# Mutating a minibinder against shikimate kinase

The binder covers a patch of helices and loops on shikimate kinase from Alphaproteobacteria, where hydrophobic side chains lie among charged ones. It is a 68-residue minibinder with three helices.

Target sequence: MTQSPNKKLAHKLRPKIDRPIVFVGLMGCGKSSLGKALAPLLGLEFFDADNEIEDAAGMSVSEIFEKYGEPEFRSLERRVFERLIDGEPKIIAAGGGAFAQDETRAVIKASAVSVWLKAKLDVLVSRTQKRSHRPILAGKNHREVLKRLLDERRPAYEQADLHLFSGPESIDKTLRVTLNKLHEYLQA

Starting binder: MSKTFRKFLKALRKYKEADDGSDEKSDNFDLIEKYLLELYEEYKKNPNDLQLLSYLYIAMELYNEIQS

In silico complex, binder last:
């Protein structure tokens, strides 16, 4: 009986992980899915930063925006990352705007391994289009917004320690690329 | 904060609070979609307004979450 190739890679990698790993990127890139799949292979905890923000505030992200606005949301977001990035290995999925914030990006880069999960625009569009009968933004308009936002955030995402590509296919292939990239990065 | 984005957030909160299958839930879903489109139209008029782009993106993320 053979072990999964990803389990073998994770076993070899785990001793080299000495700090949190943070996935960054736009909605639809697969940060949470990848993080949830990666964490158990490494025997690490997984945290969704937006869930942690909601727990800290005692209310949803939308309620935080409604009551307090974006500056307070971003301040709380930064403080959540300061708490999560405590030196212990863990997997964190960041909200799509977190790494675009200078102070939050600085916290992540100082003491975690940041990974930009890059996806083709077509993949981002297909994963974020609603399934209702009433398309609010036509696919062209939806694509235009995502492209514009990617262009605005690219200078920030490019500062991540690692860049990896998330294709439309299988989580197993994405896991293998992720494990190999992390192993290569952490060999130094 | 954009007046339209605040209306979007209010509709989203009422949608989440409403009972499944109720008229209130359906009505607020329609309002969510209406205000998302209005945000997009505002962005189109001011495409260099980075604050408005940020609100539109957040609204799109939240809208995507309630459809998952």
């Amino acid at each position: 009986m053979t072990q999964s190739p990803n389990k073998k890679l994770a076993h070899k990698l785990r001793p080299k992980i000495d700090r949190p790993i943070v996935f960054v990127g736009l909605m639809g890139c697969g940060k949470s899915s990848l993080g949830k799949a990666l964490a158990p292979l490494l025997g690490l905890e997984f945290f969704d930063a937006d869930n942690e923000i909601e727990d800290a505030a005692g209310m949803s992200v939308s309620e935080i925006f409604e009551k307090y606005g974006e500056p307070e949301f971003r301040s709380l977001e930064r403080r959540v990352f300061e708490r999560l990035i405590d030196g212990e290995p863990k997997i964190i999925a960041a909200g799509g705007g977190a790494f675009a914030q200078d102070e939050t990006r600085a916290v992540i880069k100082a003491s975690a391994v940041s990974v930009w999960l890059k996806a083709k625009l077509d993949v981002l569009v297909s994963r974020t289009q609603k399934r209702s009968h009433r398309p609010i933004l036509a696919g062209k308009n939806h694509r235009e917004v995502l492209k514009r936002l990617l262009d605005e955030r690219r200078p920030a995402y490019e500062q991540a320690d690692l860049h990896l590509f998330s294709g439309p296919e299988s989580i197993d292939k994405t896991l293998r690329v992720t494990l190999n990239k992390l192993h290569e990065y952490l060999q130094a | 904060m954009s007046k339209t984005f605040r209306k979007f957030l209010k509709a989203l909160r009422k949608y989440k609070e409403a009972d499944d299958g109720s008229d209130e839930k359906s009505d607020n879903f329609d309002l969510i979609e209406k205000y998302l489109l209005e945000l997009y139209e505002e962005y189109k008029k001011n495409p260099n307004d980075l604050q408005l782009l940020s609100y539109l993106y957040i609204a799109m993320e939240l809208y995507n979450e309630i459809q998952s």

All structures and binding changes here are computed, not measured. Each trial mutates the working design, meaning the best binder so far.

## L53N+Y55K

Does L53N+Y55K improve predicted binding? No, it's roughly neutral. On helix 3, L53 rests against target R148 and L149, while the polar N53 only grazes the surface. Y55 hardly reaches target E70, but K55 forms a salt bridge with it. Gain and loss may cancel.

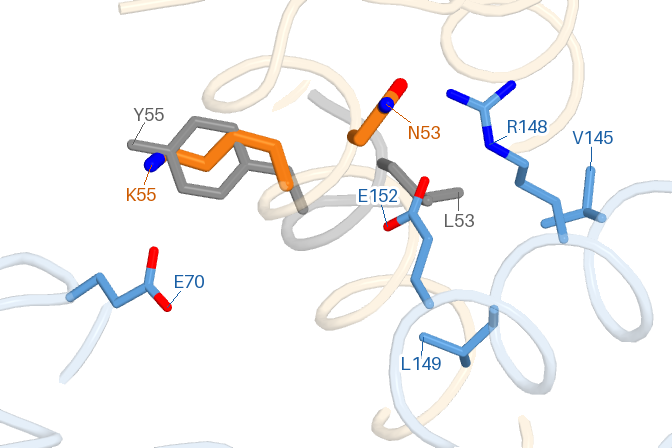
L53N+Y55K near target E70, R148 and L149, with old side chains gray, new ones orange and target residues blue. These views use one predicted model apiece and draw its polar contacts as dashes; a bond that most other predictions lack is treated as absent in the text.

## K10E+S54W

True or false: K10E+S54W is predicted to bind less tightly than the working design. False; binding is roughly equal. Position 10 on helix 1 just brushes target E66 either way. W54 keeps serine's hydrogen bond to target E70 and adds packing on G97, L149 and R153. Binder F5 and L12 lose contacts, perhaps offsetting that.

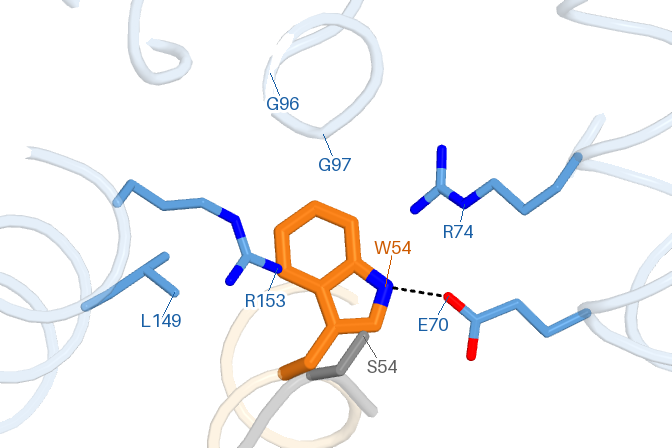
S54W beside target E70, G97, L149 and R153.

## R6V+E61K

Should R6V+E61K be considered a predicted gain in binding? No, it is neutral. V6 gives up arginine's faint contact with target E66. On helix 3, K61 still lies against target M27 and adds a salt bridge to D50, with no net benefit.

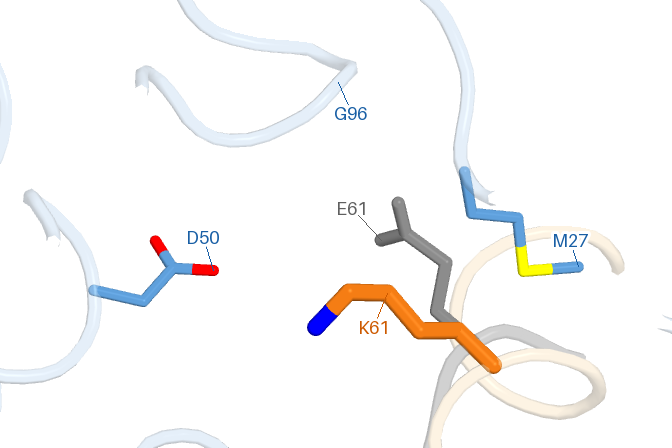
E61K with target M27 and D50.

## I58Y

Does I58Y improve predicted binding? Yes. Both side chains pack from helix 3 against target F65, and an aromatic ring may suit that phenylalanine better. Nearby contacts shift too: binder Y55 replaces S54 in hydrogen bonding to target E70. I58Y enters the working design.

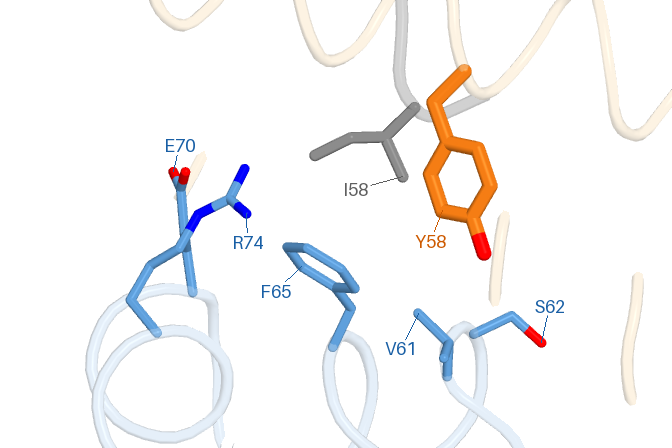
I58Y near target F65 and E70.

## R6K+Y55D+E61Q

True or false: R6K+Y55D+E61Q weakens predicted binding. True. K6 loses arginine's hydrogen bond to the backbone of target E66. D55 trades tyrosine's hydrogen bond with target E70 for a negative charge beside that acid, and Q61 keeps target M27 but leaves T128. Any of these could contribute.

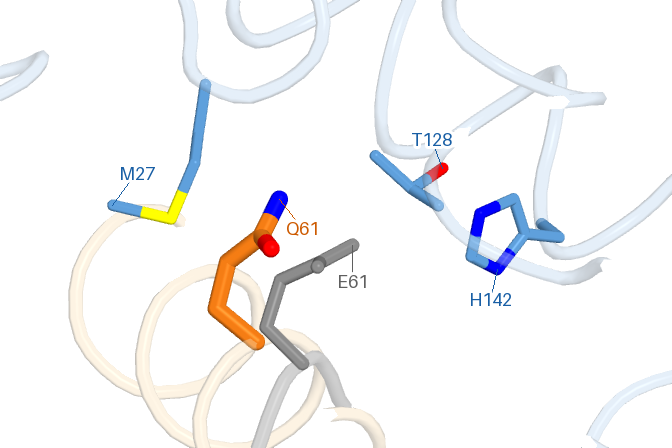
E61Q with target M27 and T128.

## F5R+Y40R+L62K

Does F5R+Y40R+L62K count as a predicted gain? No, it loses a great deal of binding. On helix 2, Y40 sits against target L137 and hydrogen bonds to N141, while binder F5 and L62 lightly touch target F65 and S62. Positive charges may fit these largely uncharged surroundings poorly, but the variant has no reliable placement to inspect.

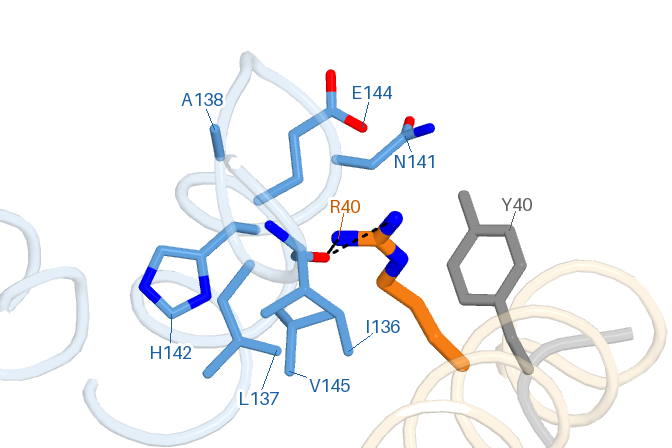
Y40R with target L137 and N141.

## Y43W+L62F+N64E

Does Y43W+L62F+N64E improve predicted binding? Yes, greatly. Two glancing contacts become substantial: W43 on helix 2 covers target E144, V145 and R148, and F62 on helix 3 meets V61, S62 and F65. E64 packs on target T128, losing asparagine's hydrogen bond to its backbone. The larger rings plausibly fill space, though no mutation is tested alone. All three are carried forward.

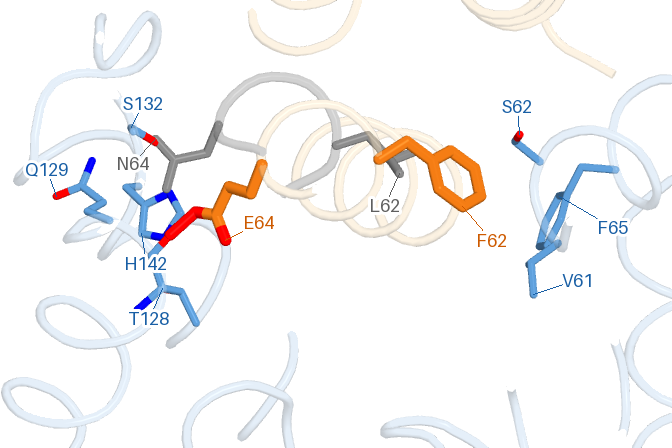
N64E and L62F near target V61, S62, F65 and T128.

## F29L+F62L

True or false: F29L+F62L is expected to bind less tightly. True, by a wide margin. On helix 2, L29 loses phenylalanine's contact with target R134. L62 keeps target S62 but lets go of V61 and F65. This fits a preference for broad rings, at either position or both.

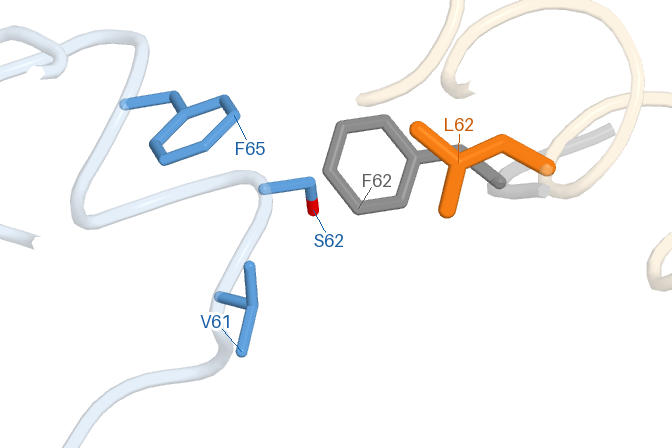
F62L facing target V61, S62 and F65.

## L50M+L56M

Should L50M+L56M be considered a predicted gain? No, it is a large loss. These helix 3 positions keep their partners, target E152 and V145 respectively, so the contacts don't explain the drop.

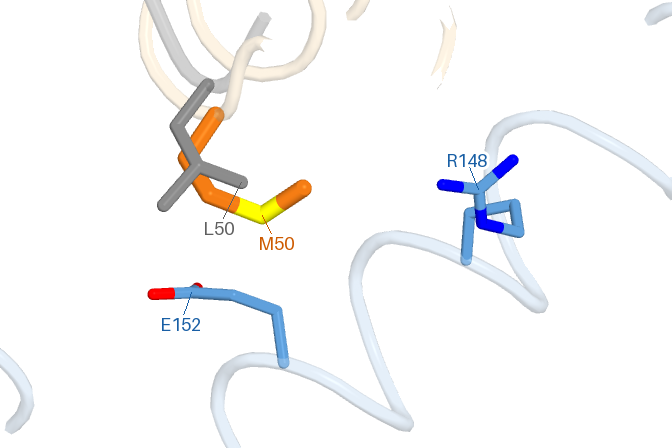
L50M near target R148 and E152.

## E41K+S54K

Does E41K+S54K improve predicted binding? No, it makes it worse. Position 41 on helix 2 has no lasting target contact either way. K54 turns serine's hydrogen bond with target E70 into a salt bridge, which looks favorable, leaving the loss unexplained.

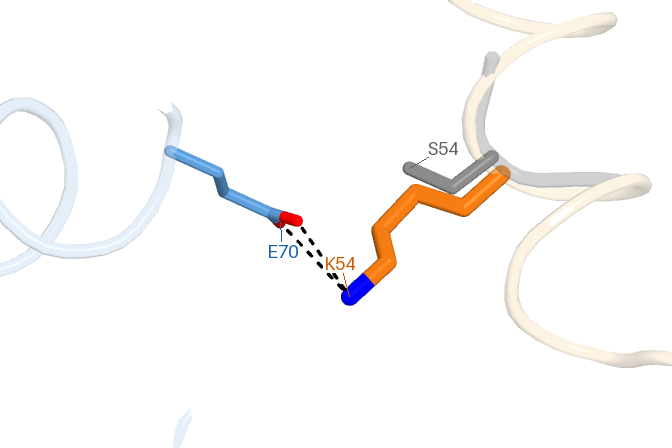
S54K next to target E70.

## K10Y+R13S

True or false: K10Y+R13S lowers predicted binding. True, and sharply. Y10, like lysine, only skims target E66. R13 on helix 1 packs along that glutamate and forms a salt bridge, whereas the short, neutral S13 scarcely reaches it. Losing this pairing is the likelier cause.

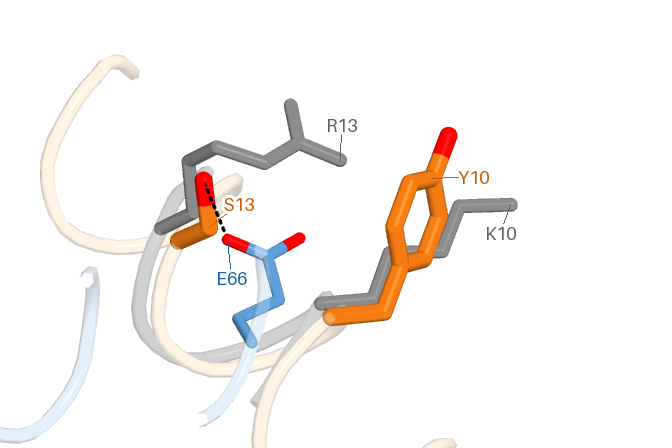
R13S and K10Y around target E66.

## L37E+E42D

Is L37E+E42D a predicted gain in binding? Yes. On helix 2, E37 gives up leucine's packing on target I136, and position 42 has no stable target contact before or after. Meanwhile binder L36 settles onto target L137 and binder Y57 onto target L26, so the benefit may be indirect. Both mutations join the working design.

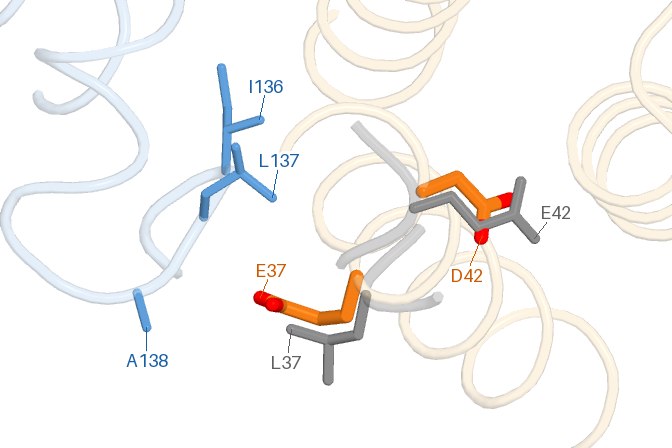
L37E and E42D with target I136 and L137.

## F5E+E33L+L36R

Does F5E+E33L+L36R improve predicted binding? No, it makes it far worse. Charged residues replace F5 and L36, which lie against hydrophobic target F65 and L137, and leucine cannot keep E33's salt bridge to target R134. These mismatches are plausible causes, but the variant's position on the target is too uncertain to tell.

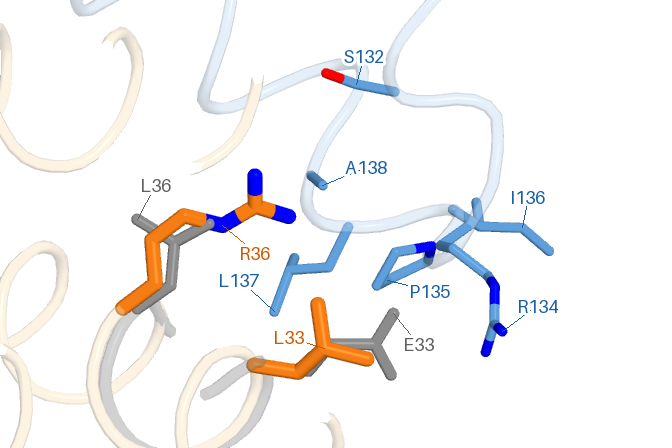
L36R and E33L near target R134 and L137.

## L50I+Y55D+E61Q

True or false: L50I+Y55D+E61Q weakens predicted binding. False; it stays about level. I50 keeps leucine's contact with target E152. D55 again puts a negative charge near target E70, though Y55 now hardly touches it. Q61 stays on target M27 and removes a like charge near D50, possibly compensating. Y55D+E61Q therefore need not hurt in every setting.

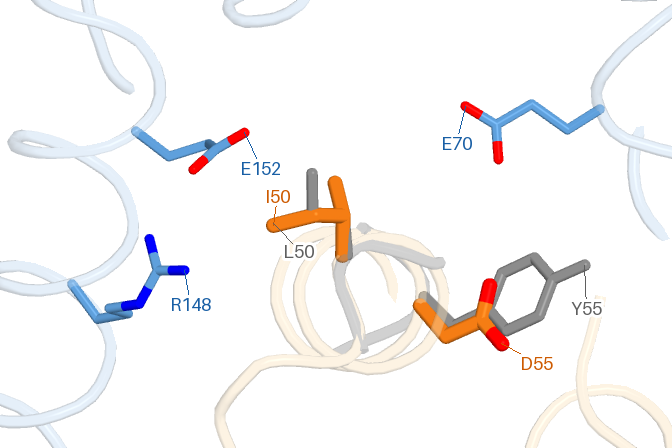
L50I and Y55D with target E70, R148 and E152.

## L50T+L56T

Should L50T+L56T be considered a predicted gain? No, binding falls steeply. The shorter T50 nearly loses target E152, while T56 stays on V145. Binder Y40 and Q51 also lose hydrogen bonds to the target. Since methionines fare badly too, leucine's shape may matter, particularly at 56, though that position is never changed alone.

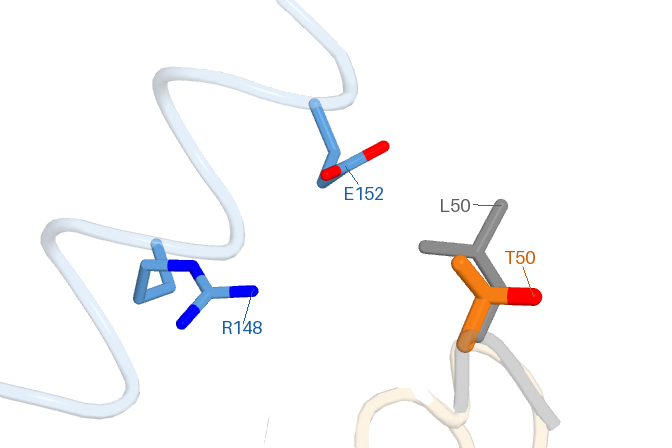
L50T beside target R148 and E152.

## The resulting design

The best design carries L37E+E42D+Y43W+I58Y+L62F+N64E. It is predicted to bind far better than the start, with a confidently modelled interface.

Final binder: MSKTFRKFLKALRKYKEADDGSDEKSDNFDLIEKYLEELYEDWKKNPNDLQLLSYLYYAMEFYEEIQS

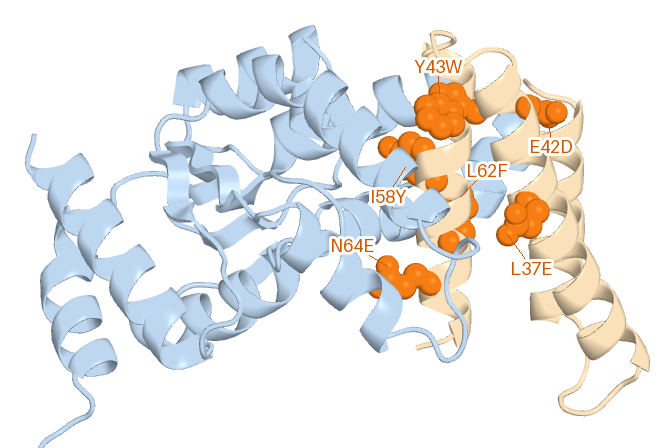
The final complex, with the target pale blue, the binder pale orange and side chains changed from the start as orange spheres.

## What this target wants

The predictions favor aromatic rings on two patches. Binder Y58 and F62, with F5 and L9, cover the target around V61, S62 and F65, while binder Y40 and W43 cover the stretch from L137 to R148. Only Y58's benefit is isolated. Binder Y57 and M60, never mutated, add packing around target M27 and V145 respectively.

The models also favor keeping leucine at binder 56, leucine or isoleucine at 50, and the salt bridges from binder R13 to target E66 and binder E33 to target R134. New lysine salt bridges to target E70 or D50 bring no predicted gain in the combinations tried.

The changes to avoid, all judged from combined mutations, are charges at binder 5, 36, 40 and 62, smaller side chains at 13, 29 and 62, and paired methionines or threonines at 50 and 56.